# A nanobody against a DJ-1/PfpI domain

The starting design is a 113-residue nanobody that sits against a DJ-1/PfpI domain-containing protein from Bacteroidota, using all three CDR loops and part of its framework. Every structure and outcome described here is a computational prediction, untested in the laboratory.

Target sequence: MSDYDAVFIPGGAWYPDNLRYDKDVIKFIRDFNQSGKLIAAICHAPVVLASADILKGRKLTGYWNIQVDLKNAGATVLEQPVVTDGNLITSRHPIDVADFSRAVEGRLRKK

Starting nanobody: DVQLQASGGGSVQAGGSLRLSCVASQNISDIPAEGWYRQVPGSQRERVALILGDSPGYAGSVEGRFTISRDNAKNSIYLQMNNLKPEDSAVYYCRALGRDSYWGQGTQVTVSS

Co-folded model of the target and the binder:
């Protein structure tokens, strides 16, 4: 997963909030998305994608308390354990991590 | 707070290689982003490489020549620099982006033609 084919953005309230403010992280995310490589984000991590301005017209999910922010950023938010939309795989909470991991592994195997 | 110590700089001829090391004062396995930056006198510090999660990204000027890596067992971040050019001469700084931005003190790289 770490060999330039995917980026895995960790959850929690603290780290995504700091990551989303950093211009180099935001550029990294935009470049990764433009290349079509997998972006995997769980829990609060999808707020980083909102700050990177890549959610307009996309389907995704995230931790319940940020879902309204994702919707306001132009996403269609689905209340599911895992949502896959092209190069974007998102999940709600660590309780959904098994489903999330299966989706990520499935996508990486098809490359 | 995380304290970072950068080392491994030096003087090399163009075409040569160097490996920079950055040792953290504590475990960095849960820090989401780490990187290497460089600065020449009179210019702003620029990003050379960044790891987000486990995925690296590079500035265009170094892609294909530089490799960033992390060794969690040693609390270390590395920059392997191959095919060095005089324009790579700079002070190189490591960075960890956790609760705050933590910076190393820098290590000088000088590439002679």
């Amino acid at each position: 997963m770490s060999d330039y084919d995917a980026v895995f953005i960790p959850g929690g309230a603290w780290y995504p909030d700091n990551l989303r403010y950093d211009k180099d992280v935001i550029k990294f995310i935009r470049d990764f998305n433009q290349s079509g490589k997998l972006i995997a984000a769980i829990c609060h991590a999808p707020v980083v994608l909102a700050s990177a301005d890549i959610l307009k017209g996309r389907k995704l999910t995230g931790y319940w308390n940020i879902q309204v922010d994702l919707k306001n950023a132009g996403a269609t938010v689905l209340e599911q354990p895992v949502v896959t939309d092209g190069n974007l795989i998102t999940s709600r909470h660590p309780i959904d991590v098994a489903d999330f991991s299966r989706a990520v592994e499935g996508r990486l195997r098809k490359k | 707070d995380v304290q970072l110590q950068a080392s491994g700089g030096g003087s090399v001829q163009a075409g040569g290689s160097l490996r920079l090391s950055c040792v953290a004062s504590q475990n960095i396995s849960d820090i989401p982003a780490e990187g290497w930056y460089r600065q020449v006198p009179g210019s702003q510090r620029e990003r050379v490489a960044l790891i987000l999660g486990d995925s690296p990204g590079y500035a265009g000027s170094v892609e294909g020549r530089f490799t960033i890596s992390r060794d969690n067992a040693k609390n270390s971040i590395y920059l392997q620099m191959n095919n060095l050019k005089p324009e790579d001469s700079a002070v190189y700084y490591c960075r960890a982006l956790g609760r705050d931005s933590y910076w190393g003190q820098g290590t000088q790289v000088t590439v002679s033609s």

Numbering runs sequentially along each chain, with no antibody scheme applied. In CDR2, L50 and L52 cover a hydrophobic patch formed by target V7, L19, V25, F28 and I29. In CDR1, P32 rests against target P10, Y15 and L19. In CDR3, R95 forms salt bridges with target D22 and D24, and framework Y37 hydrogen-bonds to the latter.

Each round mutates the running best, and its mutations carry forward only if predicted binding improves.

## Round 1: R99N

Binder R99 lies against target W14 and hydrogen-bonds through its backbone to target N18. Compared with the running best, the predicted outcome for R99N is a wash. Asparagine gives up the tryptophan contact but keeps the backbone bond, suggesting that the arginine side chain contributes little here.

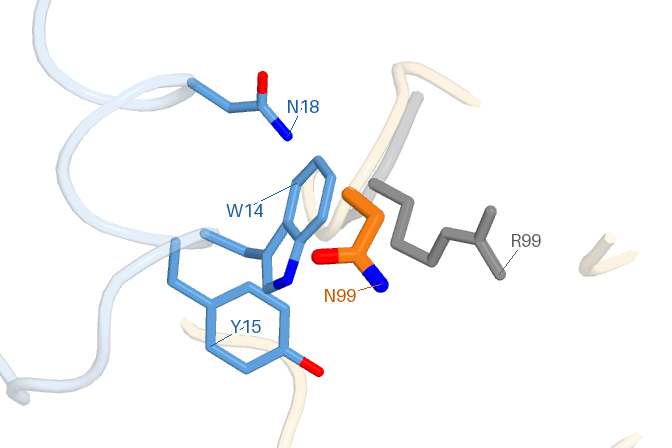
R99N beside target W14, Y15 and N18, with the old side chain in gray, the new one in orange and target residues in blue. Only one of the repeated predictions is pictured each time, with dashes for its possible hydrogen bonds; the text counts only contacts that most of the models share.

## Round 2: L52F, G57Y and R95P

Binder L52 sits in the hydrophobic patch, G57 grazes target F28, and R95 pairs with target D22 and D24. According to the prediction, this variant binds far worse than the running best. It cannot be placed reliably on the target. Lost salt bridges, a backbone constrained by proline or crowding by the new rings could each be responsible.

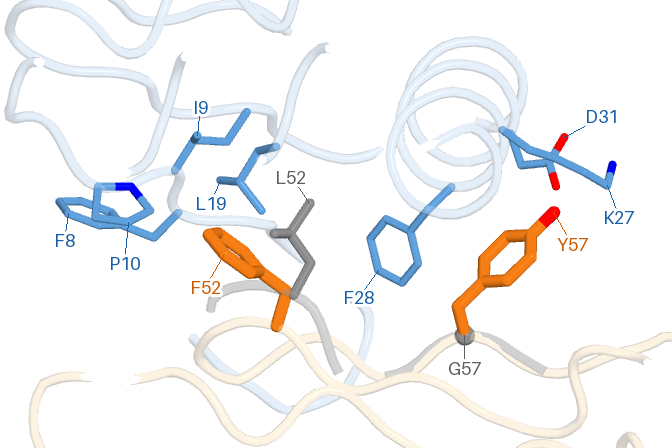
L52F and G57Y laid onto the earlier design's pose, near target F8, L19, F28 and D31.

## Round 3: I31V, P32N and R99K

Binder I31 brushes target Y15, P32 meets target P10, Y15 and L19, and R99 contacts target W14 and N18. The expectation is that these mutations greatly weaken binding. No dependable bound arrangement emerges. Putting polar asparagine against a largely nonpolar surface is the least conservative change, though its effect is not isolated.

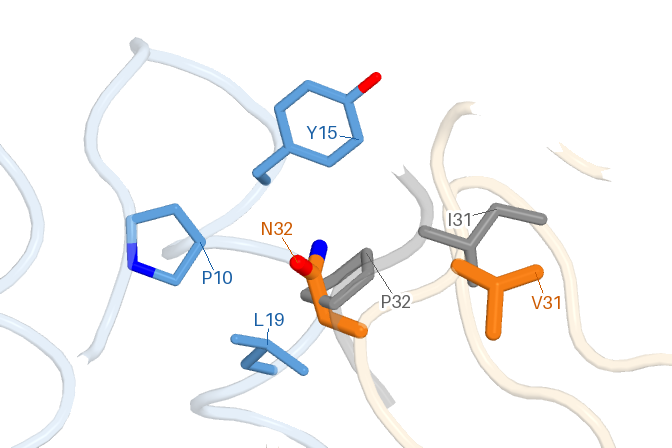
P32N and I31V with target P10, Y15 and L19.

## Round 4: P32M, L50G and D54N

Binder P32 faces target P10, Y15 and L19, while L50 covers target D24, V25 and F28. Binder D54 has no consistent partner. With these mutations, predicted binding falls far below the running best. The new contacts are uncertain, but glycine removes a hydrophobic side chain and methionine replaces a rigid ring, both plausible costs.

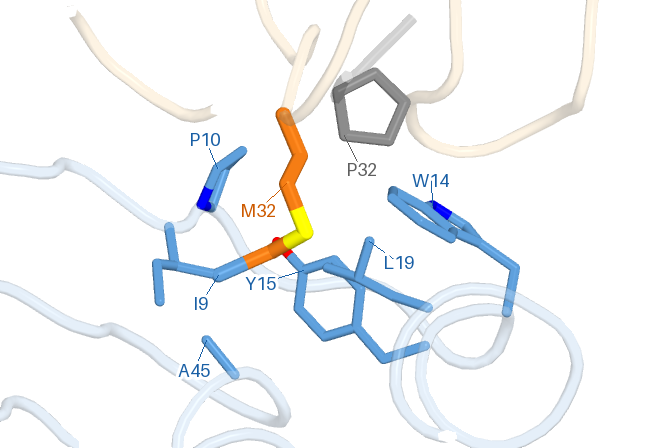
P32M among target P10, W14, Y15 and L19.

## Round 5: P32G, R95T and L97M

Binder P32 contacts target P10, Y15 and L19, R95 bridges target D22 and D24, and L97 leans on target L19 and D22. The computed outcome against the running best is a large loss. The model settles on no clear placement. Threonine cannot supply arginine's charge and glycine may loosen CDR1, but the mutations' effects cannot be separated.

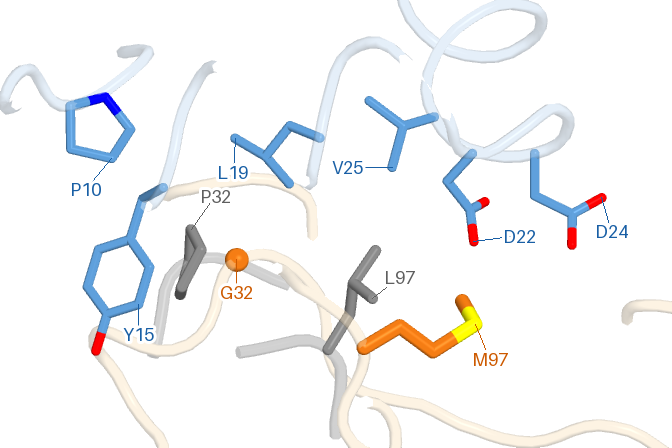
P32G and L97M laid onto the earlier design's pose, with target P10, Y15, L19 and D22.

## Round 6: G53R

Binder G53, in CDR2, makes only glancing contact with target F8. The G53R variant is predicted to bind far worse than the running best. Its position on the target is unresolved, but a long, charged side chain probably suits this nonpolar neighborhood poorly.

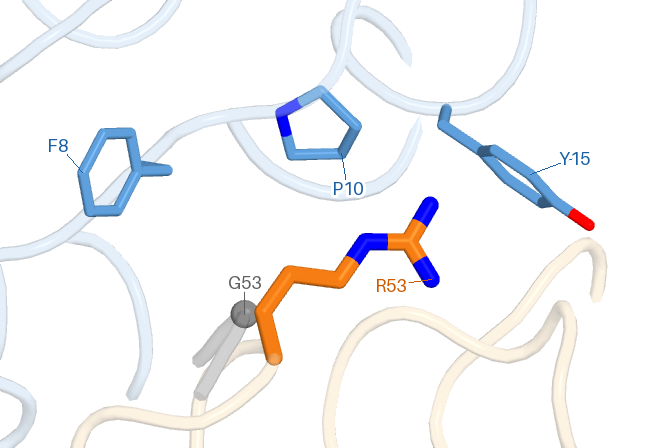
G53R near target F8, P10 and Y15.

## Round 7: G53R and R95H

Binder G53 skims target F8, and R95 pairs with target D22 and D24. Together, the mutations are expected to weaken binding severely. Again there is no trustworthy pose. Histidine, shorter and mostly neutral, is an unlikely substitute in the salt bridges, but G53R alone already causes a large loss.

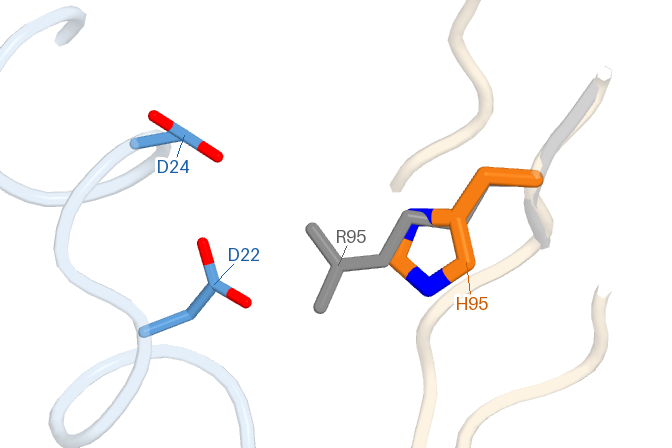
R95H laid onto the earlier design's pose, beside target D22 and D24.

## Round 8: P32N and L50F

Binder P32 touches target P10, Y15 and L19, and L50 touches target D24, V25 and F28. With both replaced, modelled binding is sharply down from the running best. The bound geometry is uncertain. P32N has now appeared in two large losses, although the bulk of phenylalanine could also explain this one.

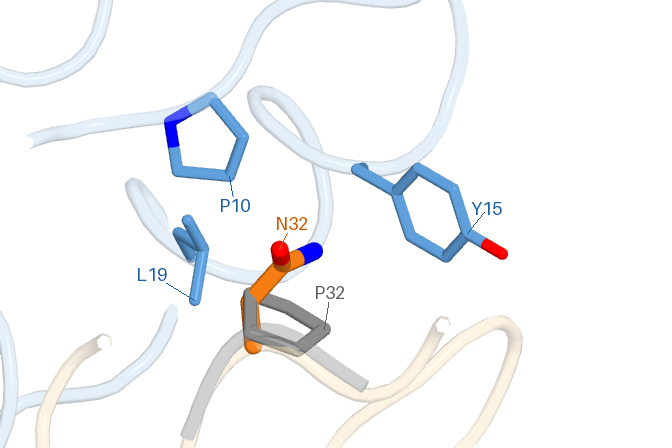
P32N beside target P10, Y15 and L19.

## Round 9: D54N

Binder D54 has no lasting contact with the target. Relative to the running best, still the starting design, D54N is a predicted wash. Asparagine finds no steady partner either, so the charge here seems to matter little.

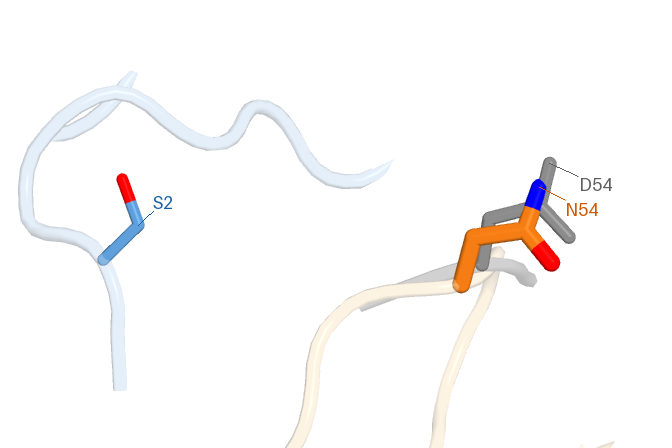
D54N with target S2.

## Round 10: G53F

Binder G53 only just reaches target F8. According to the prediction, the G53F variant binds better than the running best, and it takes that place. The new ring nestles against target I9, P10, Y15 and L19, while binder L52 gains contact with target V25. Phenylalanine probably fills a hydrophobic hollow that glycine leaves empty and where arginine's charge would be costly to bury.

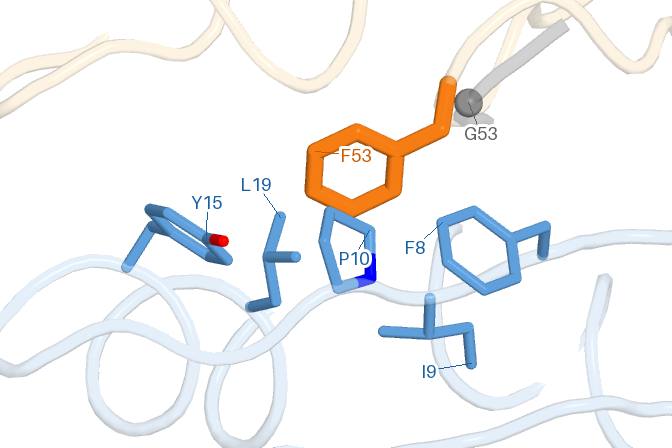
G53F among target F8, I9, P10, Y15 and L19.

## Round 11: F53A

Binder F53 contacts target I9, P10, Y15 and L19. The expectation is that F53A weakens binding, so phenylalanine stays. Alanine merely brushes target F8 and P10. Binder L52 also loses target V25, and R99 loses its backbone bond to target N18. A nonpolar side chain apparently needs enough volume to fill the hollow.

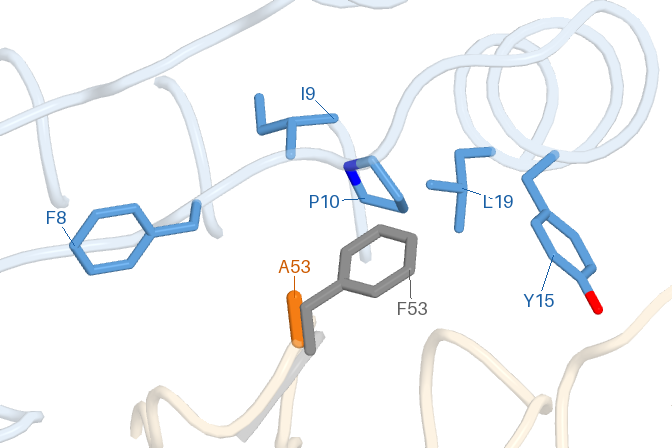
F53A with target F8, I9, P10, Y15 and L19.

## Round 12: D54N and G57N

In the running best, binder D54 grazes target D3 and G57 grazes target F28. With both changed to asparagine, predicted binding is up, and the pair carries forward. Binder N57 lies against F28 and F32 on a target helix and hydrogen-bonds to its D31, while binder L50 picks up contact with target D24. Binder N54 has no steady partner. N57 is the likelier source of the gain, though D54N was tested alone only in the starting design.

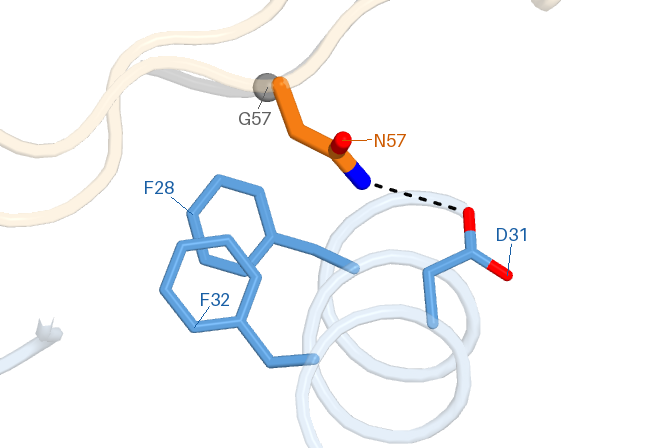
G57N beside target F28, D31 and F32.

## Round 13: F53W, G98Y and R99F

Binder F53 occupies the hollow, G98 and R99 make backbone hydrogen bonds to target N18, and R99 also touches target W14. The computed outcome against the running best is a loss. W53 keeps target P10 and Y15 but loses I9 and L19. Both new CDR3 rings reach target W14, and Y98 also meets target Y15, but the N18 bonds disappear and binder P32 loses a contact with W14. Tryptophan may fit the hollow less well, or the CDR3 changes may be responsible.

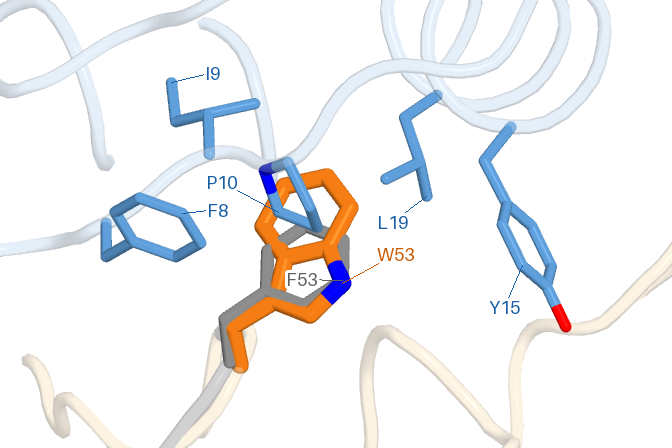
F53W among target F8, I9, P10, Y15 and L19.

## Round 14: P32L and S55F

Binder P32 now rests on target W14, Y15 and L19, while S55 touches target V7 and hydrogen-bonds to the backbone of target A6. This variant is predicted to bind far worse than the running best. No reliable complex results. Phenylalanine lacks serine's hydroxyl, and either larger side chain could crowd the interface.

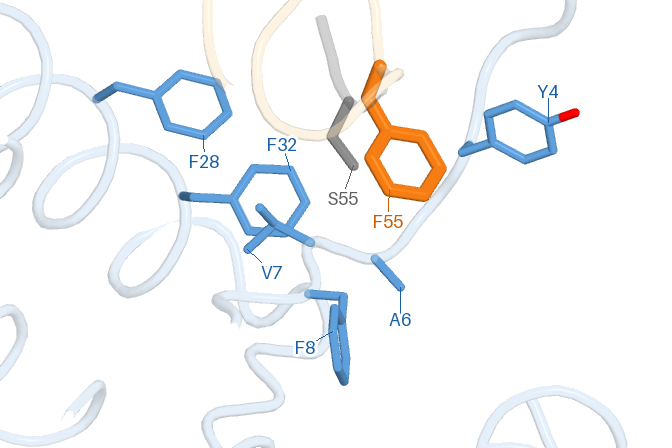
S55F near target Y4, A6, V7, F28 and F32.

## Round 15: S55G, P56V and L97K

Binder S55 engages target A6 and V7, P56 lightly contacts target F28 and F32, and L97 lies against target D22. These mutations are expected to strengthen binding, and all three join the running best.

G55 makes only light contacts, V56 meets target Y4, and K97 stays against target D22 without a salt bridge. Binder N54 now rests on target F8 and hydrogen-bonds to the backbone of A6 and F8, although binder G98 and R99 lose their bonds to target N18. Adding glycine and removing proline may let CDR2 settle along the target strand, but no single mutation can take the credit.

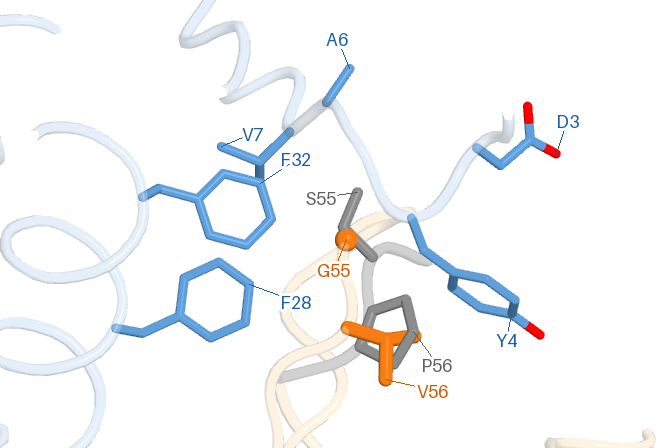
S55G and P56V with target Y4, A6, V7, F28 and F32.

## Round 16: N54Y, K97R and R99L

Binder N54 bonds to the target strand, K97 touches target D22, and R99 touches target W14. With these mutations, computed binding drops far below the running best. R97 gains a salt bridge to target D22 and hydrogen bonds to N18, and L99 contacts target W14, Y15 and N18. However, Y54 only skims target Y4 and A6, binder D30 loses its backbone bond to target Y15, and L52 leaves target L19. The lost strand bonds may outweigh everything CDR3 adds.

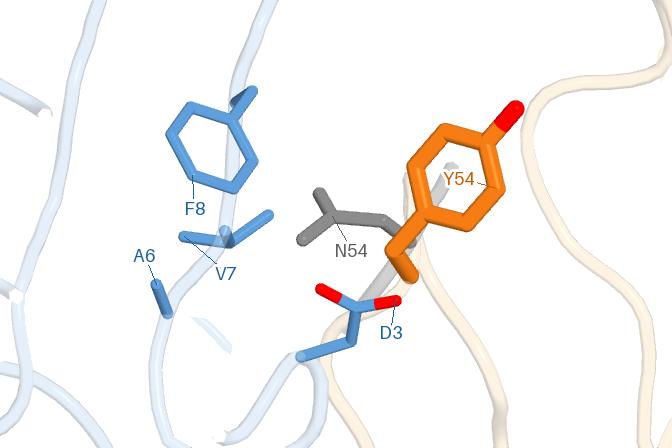
N54Y beside target D3, A6, V7 and F8.

## Round 17: I31F and A33L

Neither binder I31 nor A33 contacts the target consistently. The predicted outcome against the running best is a large loss. The pose is uncertain, and contacts do not explain the result. Larger side chains on either side of binder P32 might distort CDR1.

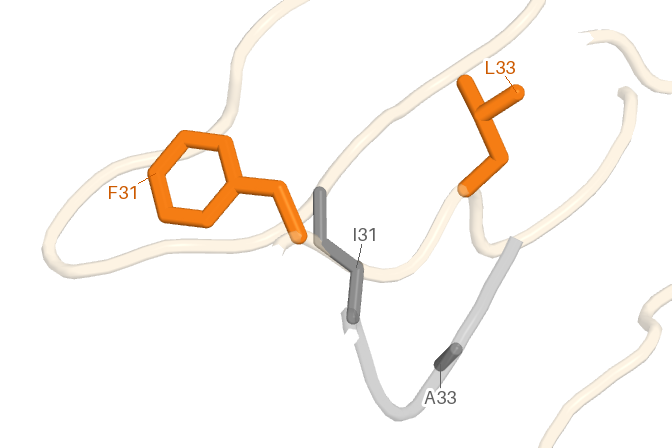
I31F and A33L laid onto the earlier design's pose, with no target residue close enough to be drawn.

## Round 18: P32F

Binder P32 lies against target Y15 and L19. According to the prediction, the P32F variant binds far worse than the running best. Yet phenylalanine keeps both partners and adds target W14 and V25, while binder R47 and K97 gain salt bridges to target D24 and D22, respectively. Elsewhere, binder D30, L52 and N57 lose their respective contacts with target Y15, L19 and F32. The larger ring, or the loss of proline's rigidity, may shift how the whole nanobody sits.

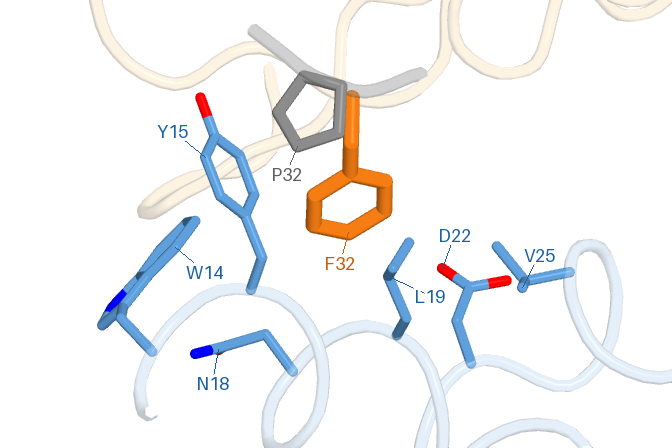
P32F among target W14, Y15, L19 and V25.

## The final design

The overall best comes from round 15 and carries G53F, D54N, S55G, P56V, G57N and L97K. It is predicted to bind far better than the starting design, with moderate confidence in the modelled interface.

Final nanobody: DVQLQASGGGSVQAGGSLRLSCVASQNISDIPAEGWYRQVPGSQRERVALILFNGVNYAGSVEGRFTISRDNAKNSIYLQMNNLKPEDSAVYYCRAKGRDSYWGQGTQVTVSS

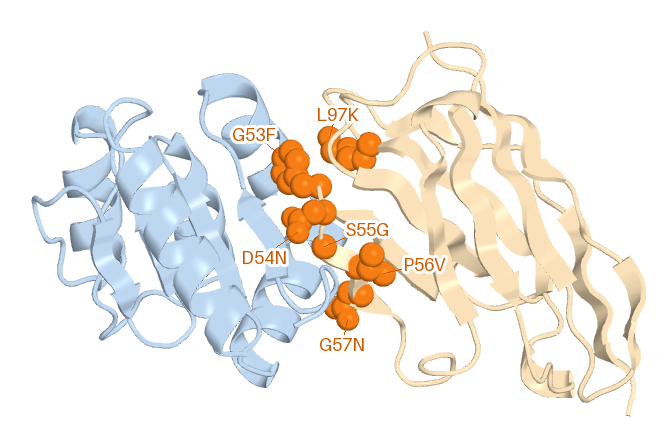
The final complex, with the target in pale blue, the binder in pale orange and side chains that differ from the start as orange spheres.

## What this target wants from a binder

The predictions favor a CDR2 that combines hydrophobic fit with well-placed hydrogen bonds. The clearest preference is for phenylalanine at binder position 53, against target I9, P10 and L19. Beside it, binder L50 and L52 cover the patch around target F28. Compact amides appear to suit position 54, facing the target strand's backbone, and position 57, facing target D31. The strand bonds appear only after G55, V56 and K97 arrive together.

Outside CDR2, the favored designs keep proline at binder position 32, Y37 against target D24, and R95 paired with target D22 and D24. Every variant replacing P32 or R95 has far weaker predicted binding, although only P32F is tested alone and Y37 is never varied.

The predictions argue against arginine or a very small side chain at binder position 53 and added bulk at or beside P32. More tentatively, they disfavor replacing L50 or L52, or giving up the strand bonds of N54. Extra contacts elsewhere do not rescue the variants that disturb this arrangement.